User: How can a small helical binder cover a site that mixes exposed tryptophans and prolines with positive charges and backbone groups in need of hydrogen bonds? The target is the Paraglomus protein 9364_t:CDS:1, possibly just one domain of it.

Target: MSVGSVCPLIDDLLFIKGTPTVLGEVPQAGEKRIYVVEFWASWCWPCRESIPHLSELGEKYKNRGVTVVGVTREKDYDKVKQFVAEMGDKMSYNVAIDVNLAAREALYVPSNAPGIPKAFVLVNNVVFWHGHPVDDDIEAEIIKAIETN

Starting minibinder: MKVKSEKEAEKIMKKLYEEGKFNKEVFEETAEEIEKLIEKGEKEIAKVLLKYASMLVYNLGDEEKEKKIEELWKKLQ

A model of the two together, with the target as the first chain:
């Protein structure tokens, strides 16, 4: 998946924290919404580092049109809910379970990611950037997304 | 797999990552080396291997290996 690829509509995420969010909507004229989408799992210890980092960025940029969404494909929903509850304010963004794997098929698989954590920056329904939320400079990419017209 | 330093661990796992060669057999070899390193008290080297294995196991889609990853992290706590 290259930068500039269109994210199809993803409207079937099961949100367990925050505000339900639809990804891949065709924008209205003049509309600009920025999504930070992270693929994670509760058993993924390296994700414990990226999660609070993305929470900080979500709070920092929430009034600049940025929405953060964490997506897991785990089937044990009670375990996922317990993990999210234990993280508390360290995981302060919108969290969803990819129950039908739509986000996986639309974003994760085409990106040829070697694993998680994996993050995407979308401007409306277009992939602006994807990479590692800690090892790469995702904040710089969020700022670029905000400033690009 | 036999790893003697954090730097060597990172180099090996990055190569597996970049070449797309982290498969079922490599997972088992990696998990065995992590257990040996824990037994030797080399927890920091084990953590490096385990950080990468945690990332890479995701694409194997294997629930039992994901459970193994979680078990290994508990041993390092």
């Amino acid at each position: 998946m290259s930068v500039g690829s269109v994210c199809p509509l993803i409207d079937d995420l099961l949100f367990i924290k925050g505000t339900p969010t639809v990804l891949g909507e065709v924008p209205q004229a003049g509309e600009k919404r920025i999504y930070v989408v992270e693929f994670w799992a509760s058993w993924c210890w390296p994700c414990r580092e990226s999660i609070p980092h993305l929470s900080e960025l979500g709070e920092k940029y929430k009034n600049r049109g940025v929405t953060v969404v964490g997506v897991t494909r785990e089937k044990d929903y009670d375990k996922v809910k317990q993990f999210v509850a234990e993280m508390g304010d360290k995981m302060s963004y919108n969290v969803a379970i990819d129950v039908n794997l739509a986000a996986r098929e639309a974003l994760y698989v085409p990106s040829n990611a070697p694993g998680i954590p994996k993050a995407f920056v979308l401007v409306n329904n277009v992939v602006f950037w994807h990479g590692h939320p800690v090892d790469d400079d995702i904040e710089a990419e969020i700022i670029k997304a905000i400033e690009t017209n | 797999m036999k790893v003697k330093s954090e730097k060597e661990a990172e180099k090996i796992m990055k190569k597996l990552y970049e070449e797309g060669k982290f498969n079922k057999e490599v997972f088992e070899e990696t998990a065995e080396e992590i257990e040996k390193l824990i037994e030797k008290g080399e927890k920091e080297i084990a953590k490096v291997l385990l950080k990468y294995a945690s990332m890479l196991v995701y694409n194997l889609g294997d629930e039992e290996k994901e459970k193994k990853i979680e078990e290994l992290w508990k041993k390092l706590q």

Advisor: It has to bury nonpolar surface without stranding the polar groups. The starting binder approaches mainly with its third and fourth helices. All structures here are computed, and each substitution's effect is inferred from how a model rates the interface, not from measurement.

User: What do Tyr58Phe and Asn59Phe do together in the binder's third helix?

Advisor: Computed binding goes down. Position 58 loses its side-chain hydrogen bond to target Arg73, and Phe59 trades asparagine's bonds to target Tyr108 and the Ala113 and Pro114 backbone for backbone bonds with Arg73 and Arg104. The binder shifts, and its Glu66 loses a salt bridge to Arg73. The added nonpolar contact apparently cannot compensate.

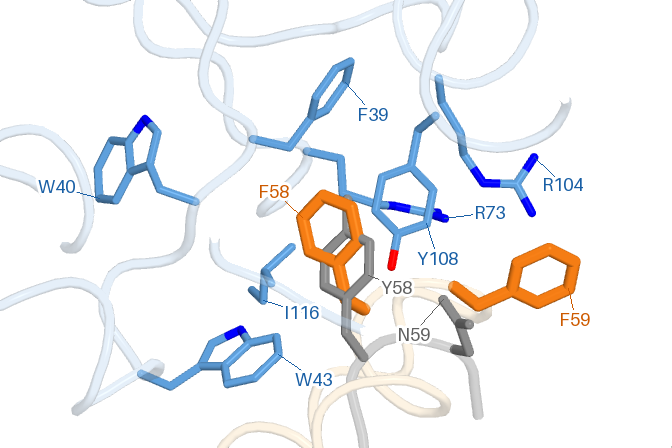
Tyr58Phe and Asn59Phe near target Trp43, Arg73, Arg104 and Tyr108, with old side chains gray, new ones orange and target residues blue. In every panel, a dashed line is a polar contact in that particular model; the description keeps to bonds found in a majority of the models.

User: And Glu66Ile with Glu70Val, in the fourth helix?

Advisor: This mutant is predicted to bind far worse, with no reliable placement. Both glutamates lie against target Trp43 while pairing with Arg73 and Lys79, respectively. Hydrocarbon side chains cannot form those salt bridges, a likely cause.

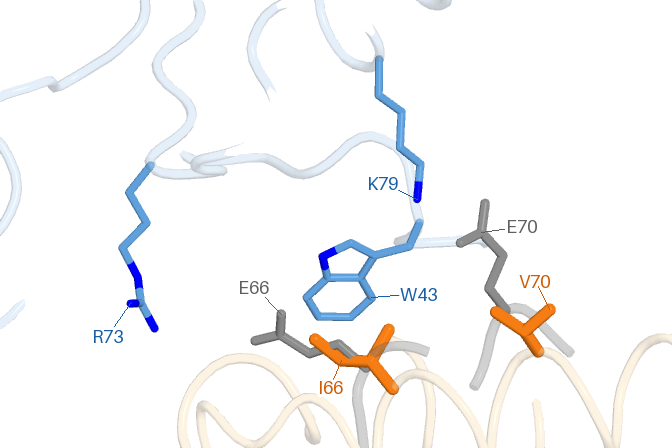
Glu66Ile and Glu70Val with target Trp43, Arg73 and Lys79.

User: What about Tyr58Leu plus Glu66Met?

Advisor: The pair is predicted to be very harmful, leaving the binder's position uncertain. It removes a ring touching target Trp43, Arg73, Tyr108 and Ile116, along with the acid paired with Arg73. Either loss could be responsible.

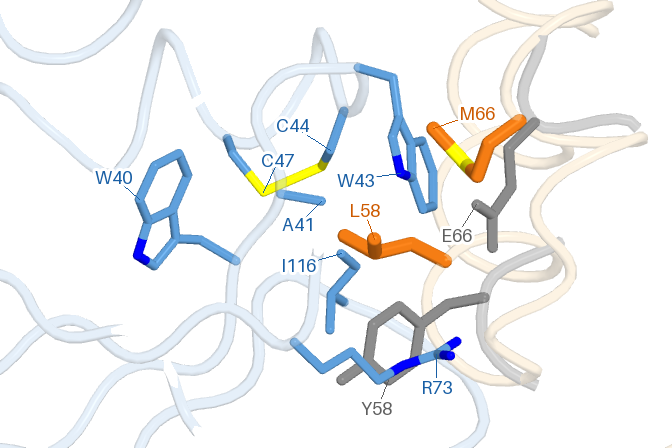
Tyr58Leu and Glu66Met laid onto the earlier pose, near target Trp43, Arg73 and Ile116.

User: How does Glu70Asp fare?

Advisor: It is predicted to be harmless, though no improvement. The shorter acid still reaches target Trp43 and Lys79, so the exact length seems unimportant. The starting sequence remains the best design so far.

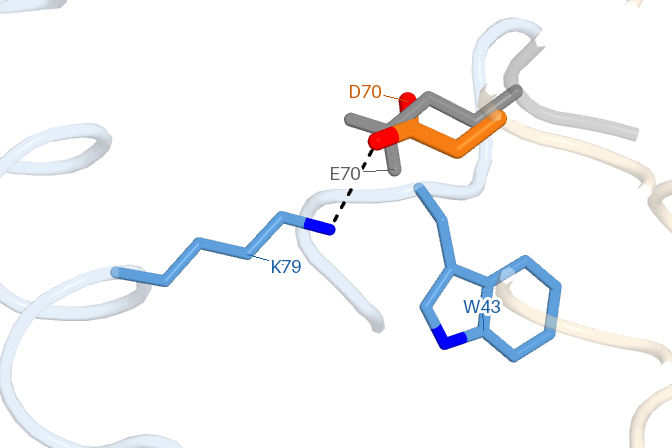
Glu70Asp with target Trp43 and Lys79.

User: What happens with Lys51Met, Ser54Leu and Val57Tyr?

Advisor: Computed binding falls steeply, and no dependable complex emerges. Binder Lys51 and Ser54 rest against target Pro46, and Val57 against Trp43. Larger side chains at 54 and 57 may crowd this surface, but the effects cannot be separated.

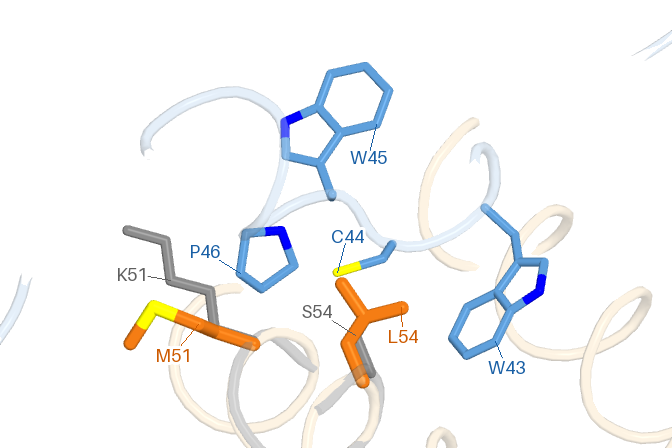
Lys51Met and Ser54Leu laid onto the earlier pose, beside target Trp43, Cys44, Trp45 and Pro46.

User: And Tyr58Lys, Gly61Leu and Ile69Lys?

Advisor: They are predicted to bind much worse, without a settled pose. Binder Gly61 and Ile69 only graze target Arg73 and Trp43, whereas Tyr58 is central. Replacing its ring with a positive charge near Arg73 is a plausible culprit, though untested alone.

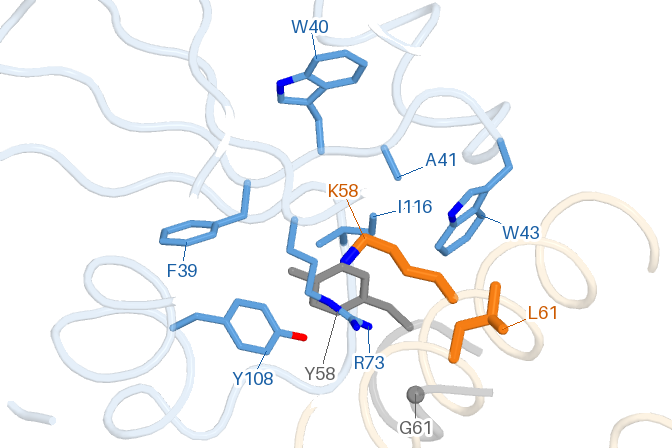
Tyr58Lys and Gly61Leu laid onto the earlier pose, near target Trp43, Arg73, Tyr108 and Ile116.

User: What does Ser54Trp do by itself?

Advisor: It is predicted to be severely harmful. The serine sits against target Pro46, and with tryptophan the binder cannot be placed with confidence. There is probably no room for so large a ring.

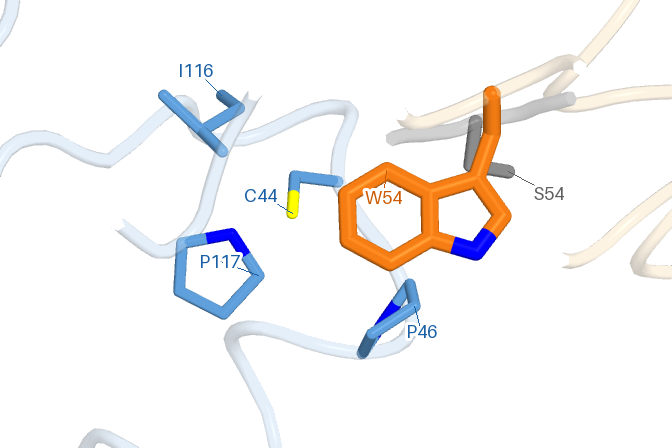
Ser54Trp near target Cys44, Pro46, Ile116 and Pro117.

User: What about Trp73Val in the binder's fourth helix?

Advisor: Computed binding goes up, making this the best design so far. Valine keeps the contact with target Trp45, while binder Lys47 and Leu50 now meet that ring and Ser54 hydrogen-bonds to its backbone. Removing bulk seems to let the third helix settle around Trp45.

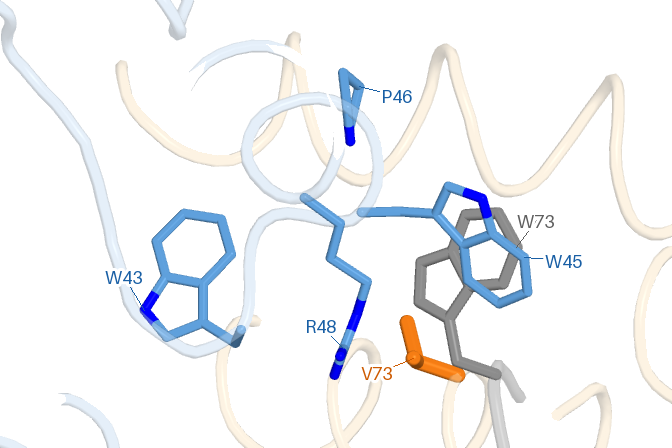
Trp73Val with target Trp43, Trp45, Pro46 and Arg48.

User: On that design, what do Leu16Ile, Glu70Asp and Glu71Lys do?

Advisor: The mutant is predicted to bind better, and all three carry forward. Asp70 keeps the contacts with target Trp43 and Lys79, and binder positions 16 and 71 have no consistent target contact before or after. The contacts do not explain the gain.

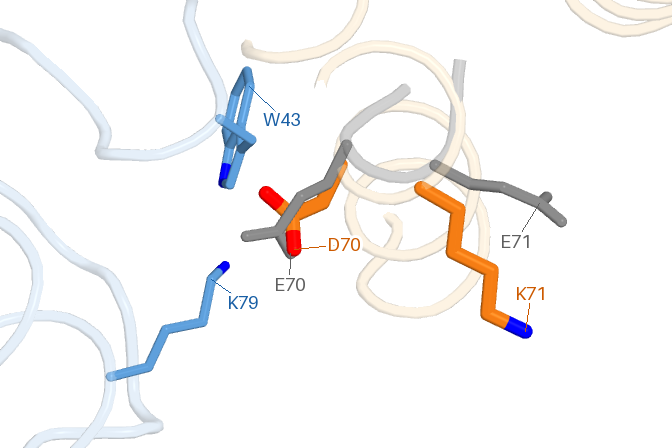
Glu70Asp and Glu71Lys with target Trp43 and Lys79.

User: How about Lys51Leu with Tyr58Arg?

Advisor: Computed binding drops sharply, and the model finds no trustworthy arrangement. Binder Lys51 only brushes target Trp45 and Pro46 here, so suspicion falls on Arg58, which swaps a well-embedded ring for a positive charge beside target Arg73.

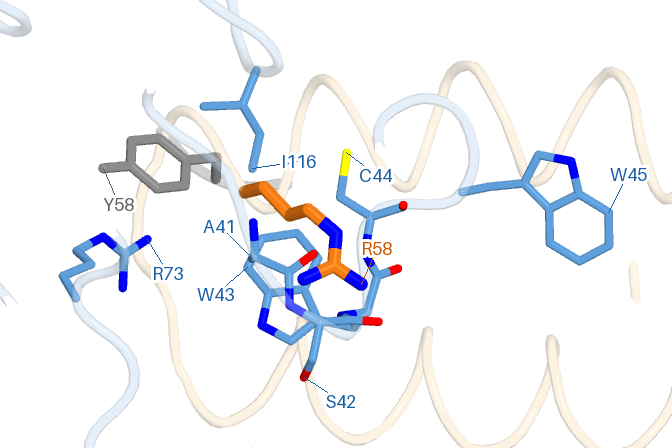
Tyr58Arg laid onto the earlier pose, near target Trp43, Arg73 and Ile116.

User: And Lys47Ala?

Advisor: That is predicted to be harmful. The lysine lies against target Trp45, which alanine scarcely reaches. Binder Met55 also loses target Pro46, though it gains Gly115, and Tyr58 regains a hydrogen bond to target Arg73. The long side chain probably helps cover the tryptophan.

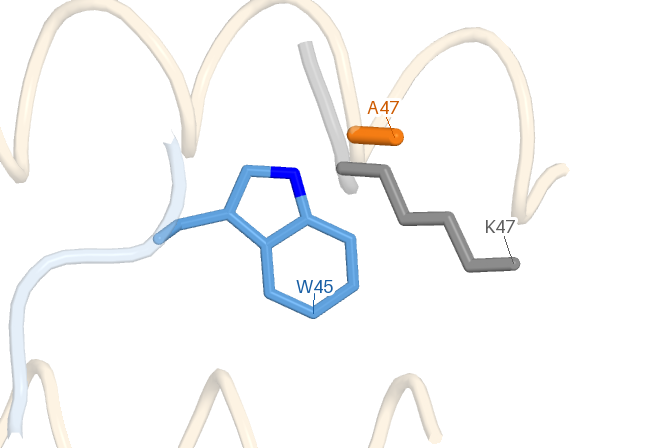
Lys47Ala beside target Trp45.

User: What comes of Gly61Glu and Lys75Glu?

Advisor: They are predicted to be helpful, giving a new best design so far. In a binder loop, Gly61 only skims target Arg73, but Glu61 forms a salt bridge with Arg104. That is the likely source, although position 75, without steady target contact, could contribute by making the binder more negative.

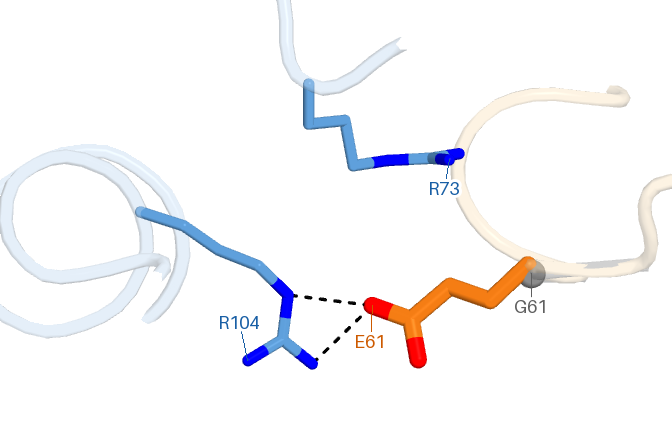
Gly61Glu with target Arg73 and Arg104.

User: What about Lys15Glu and Tyr17Lys in the first helix?

Advisor: Computed binding is essentially unchanged, and neither is kept. Binder position 15 stays off the interface, Lys17 touches target Pro114 as the tyrosine does, and Met55 picks up target Gly115. This contact apparently needs no aromatic ring.

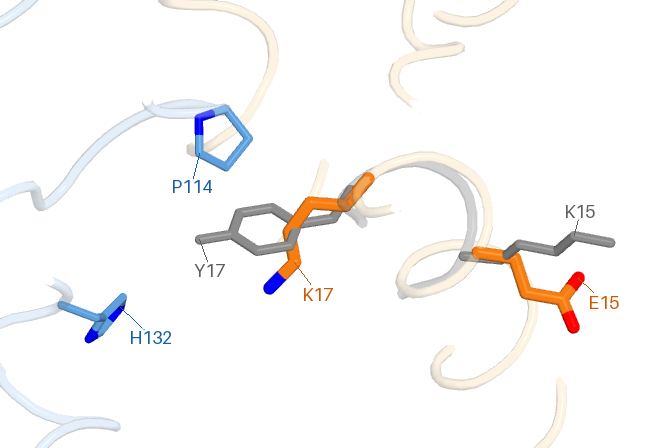
Tyr17Lys and Lys15Glu with target Pro114 and His132.

User: How does Ser54Asp compare?

Advisor: It is predicted to bind far worse. Aspartate keeps serine's contact with target Cys44 and its hydrogen bond to the Trp45 backbone, and also touches Trp45 and Pro46. However, binder Lys47 and Leu50 lose Trp45, and Lys51 loses Pro46. A larger, charged group seems to disturb this close fit.

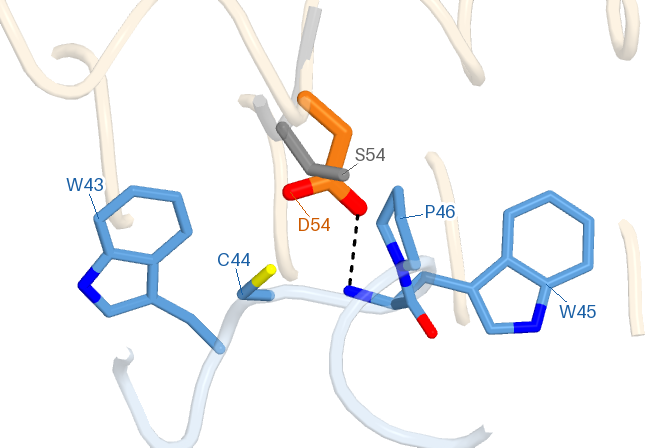
Ser54Asp with target Trp43, Cys44, Trp45 and Pro46.

User: And Tyr58Phe with Glu66Ile?

Advisor: Computed binding goes down a long way. Phe58 retains the tyrosine's contacts and Ile66 still touches target Trp43, but the salt bridge to target Arg73 disappears, and binder Lys74 comes near the like-charged target Lys79. The missing acid is the likelier cause, though neither substitution is isolated.

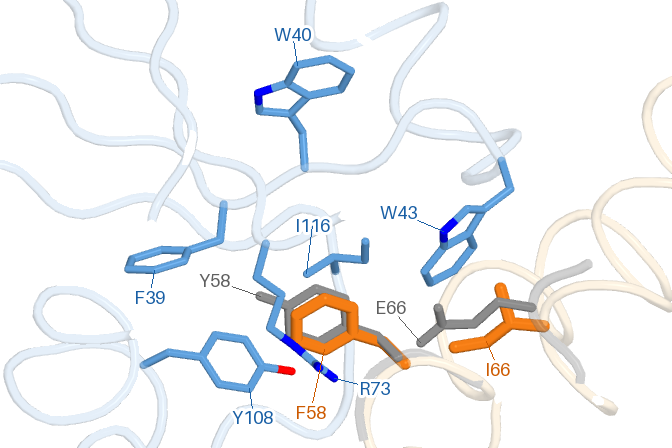
Tyr58Phe and Glu66Ile near target Trp43, Arg73, Tyr108 and Ile116.

User: What does Leu56Phe do?

Advisor: The prediction is for worse binding. Leucine nestles against target Pro114, while phenylalanine hardly meets it. The rigid ring is larger but apparently the wrong shape for this spot.

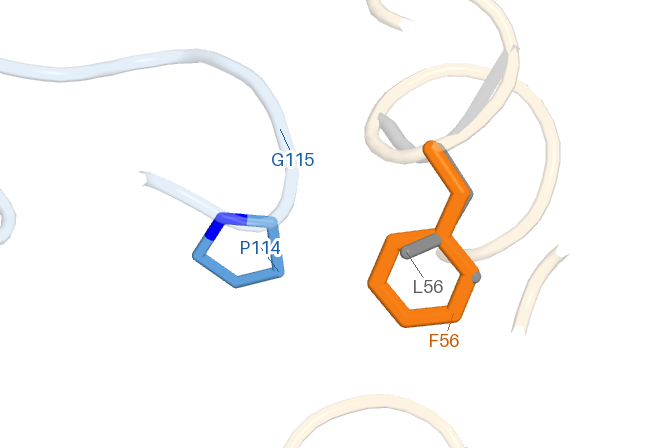
Leu56Phe beside target Pro114 and Gly115.

User: And Asn59Met?

Advisor: It is predicted to be very harmful. Methionine touches target Tyr108, Pro114 and Gly115 but loses the amide's hydrogen bonds to Tyr108 and the Ala113 and Pro114 backbone. Binder Met55 and Leu56 also lose side-chain contact with target Ile116 and Pro114, respectively. Asparagine appears to hold this stretch in place.

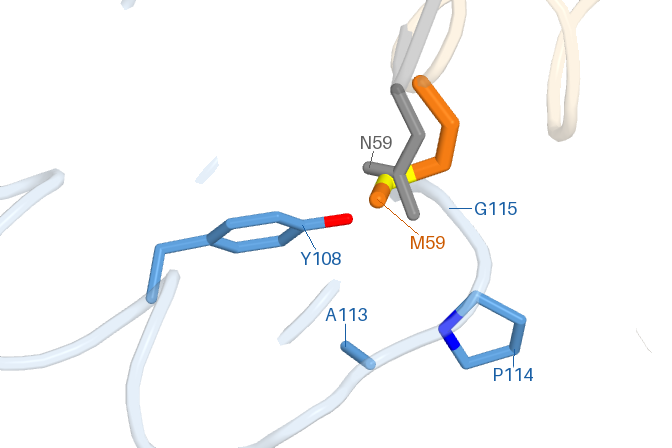
Asn59Met with target Tyr108, Ala113, Pro114 and Gly115.

User: Which design comes out best overall?

Advisor: The one carrying Leu16Ile, Gly61Glu, Glu70Asp, Glu71Lys, Trp73Val and Lys75Glu. It has a confidently modelled interface and is predicted to bind far better than the start.

Final minibinder: MKVKSEKEAEKIMKKIYEEGKFNKEVFEETAEEIEKLIEKGEKEIAKVLLKYASMLVYNLEDEEKEKKIDKLVKELQ

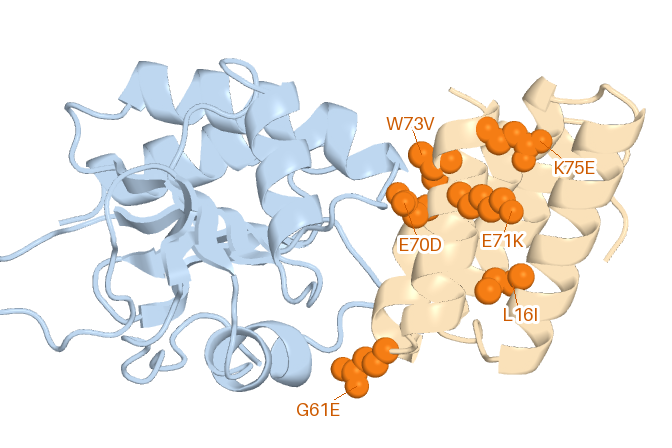
The final complex, with the target pale blue, the binder pale orange and side chains differing from the start as orange spheres.

User: So what does this target want from a binder?

Advisor: The predictions favor a closely fitted third helix. It carries a small, neutral Ser54 at the target's Trp45 backbone, Leu56 against target Pro114, and Asn59 bonding to target Tyr108 and the nearby loop. Binder Met55 pairs backbones with target Ile116, and Tyr58 lies among target Trp43, Arg73, Tyr108 and Ile116. Every mutant replacing that tyrosine fares worse, although each includes other substitutions.

Around target Trp45, they favor a long side chain at binder position 47 and a compact one at 73. Acids at binder positions 61, 66 and 70 suit target Arg104, Arg73 and Lys79, with either acid serving at 70. Binder position 17 looks tolerant.

The predictions argue against bulk or negative charge at 54, phenylalanine at 56, and probably positive charge at 58. They also disfavor trading Asn59 or the acids at 66 and 70 for nonpolar side chains, even beside the target's aromatic rings.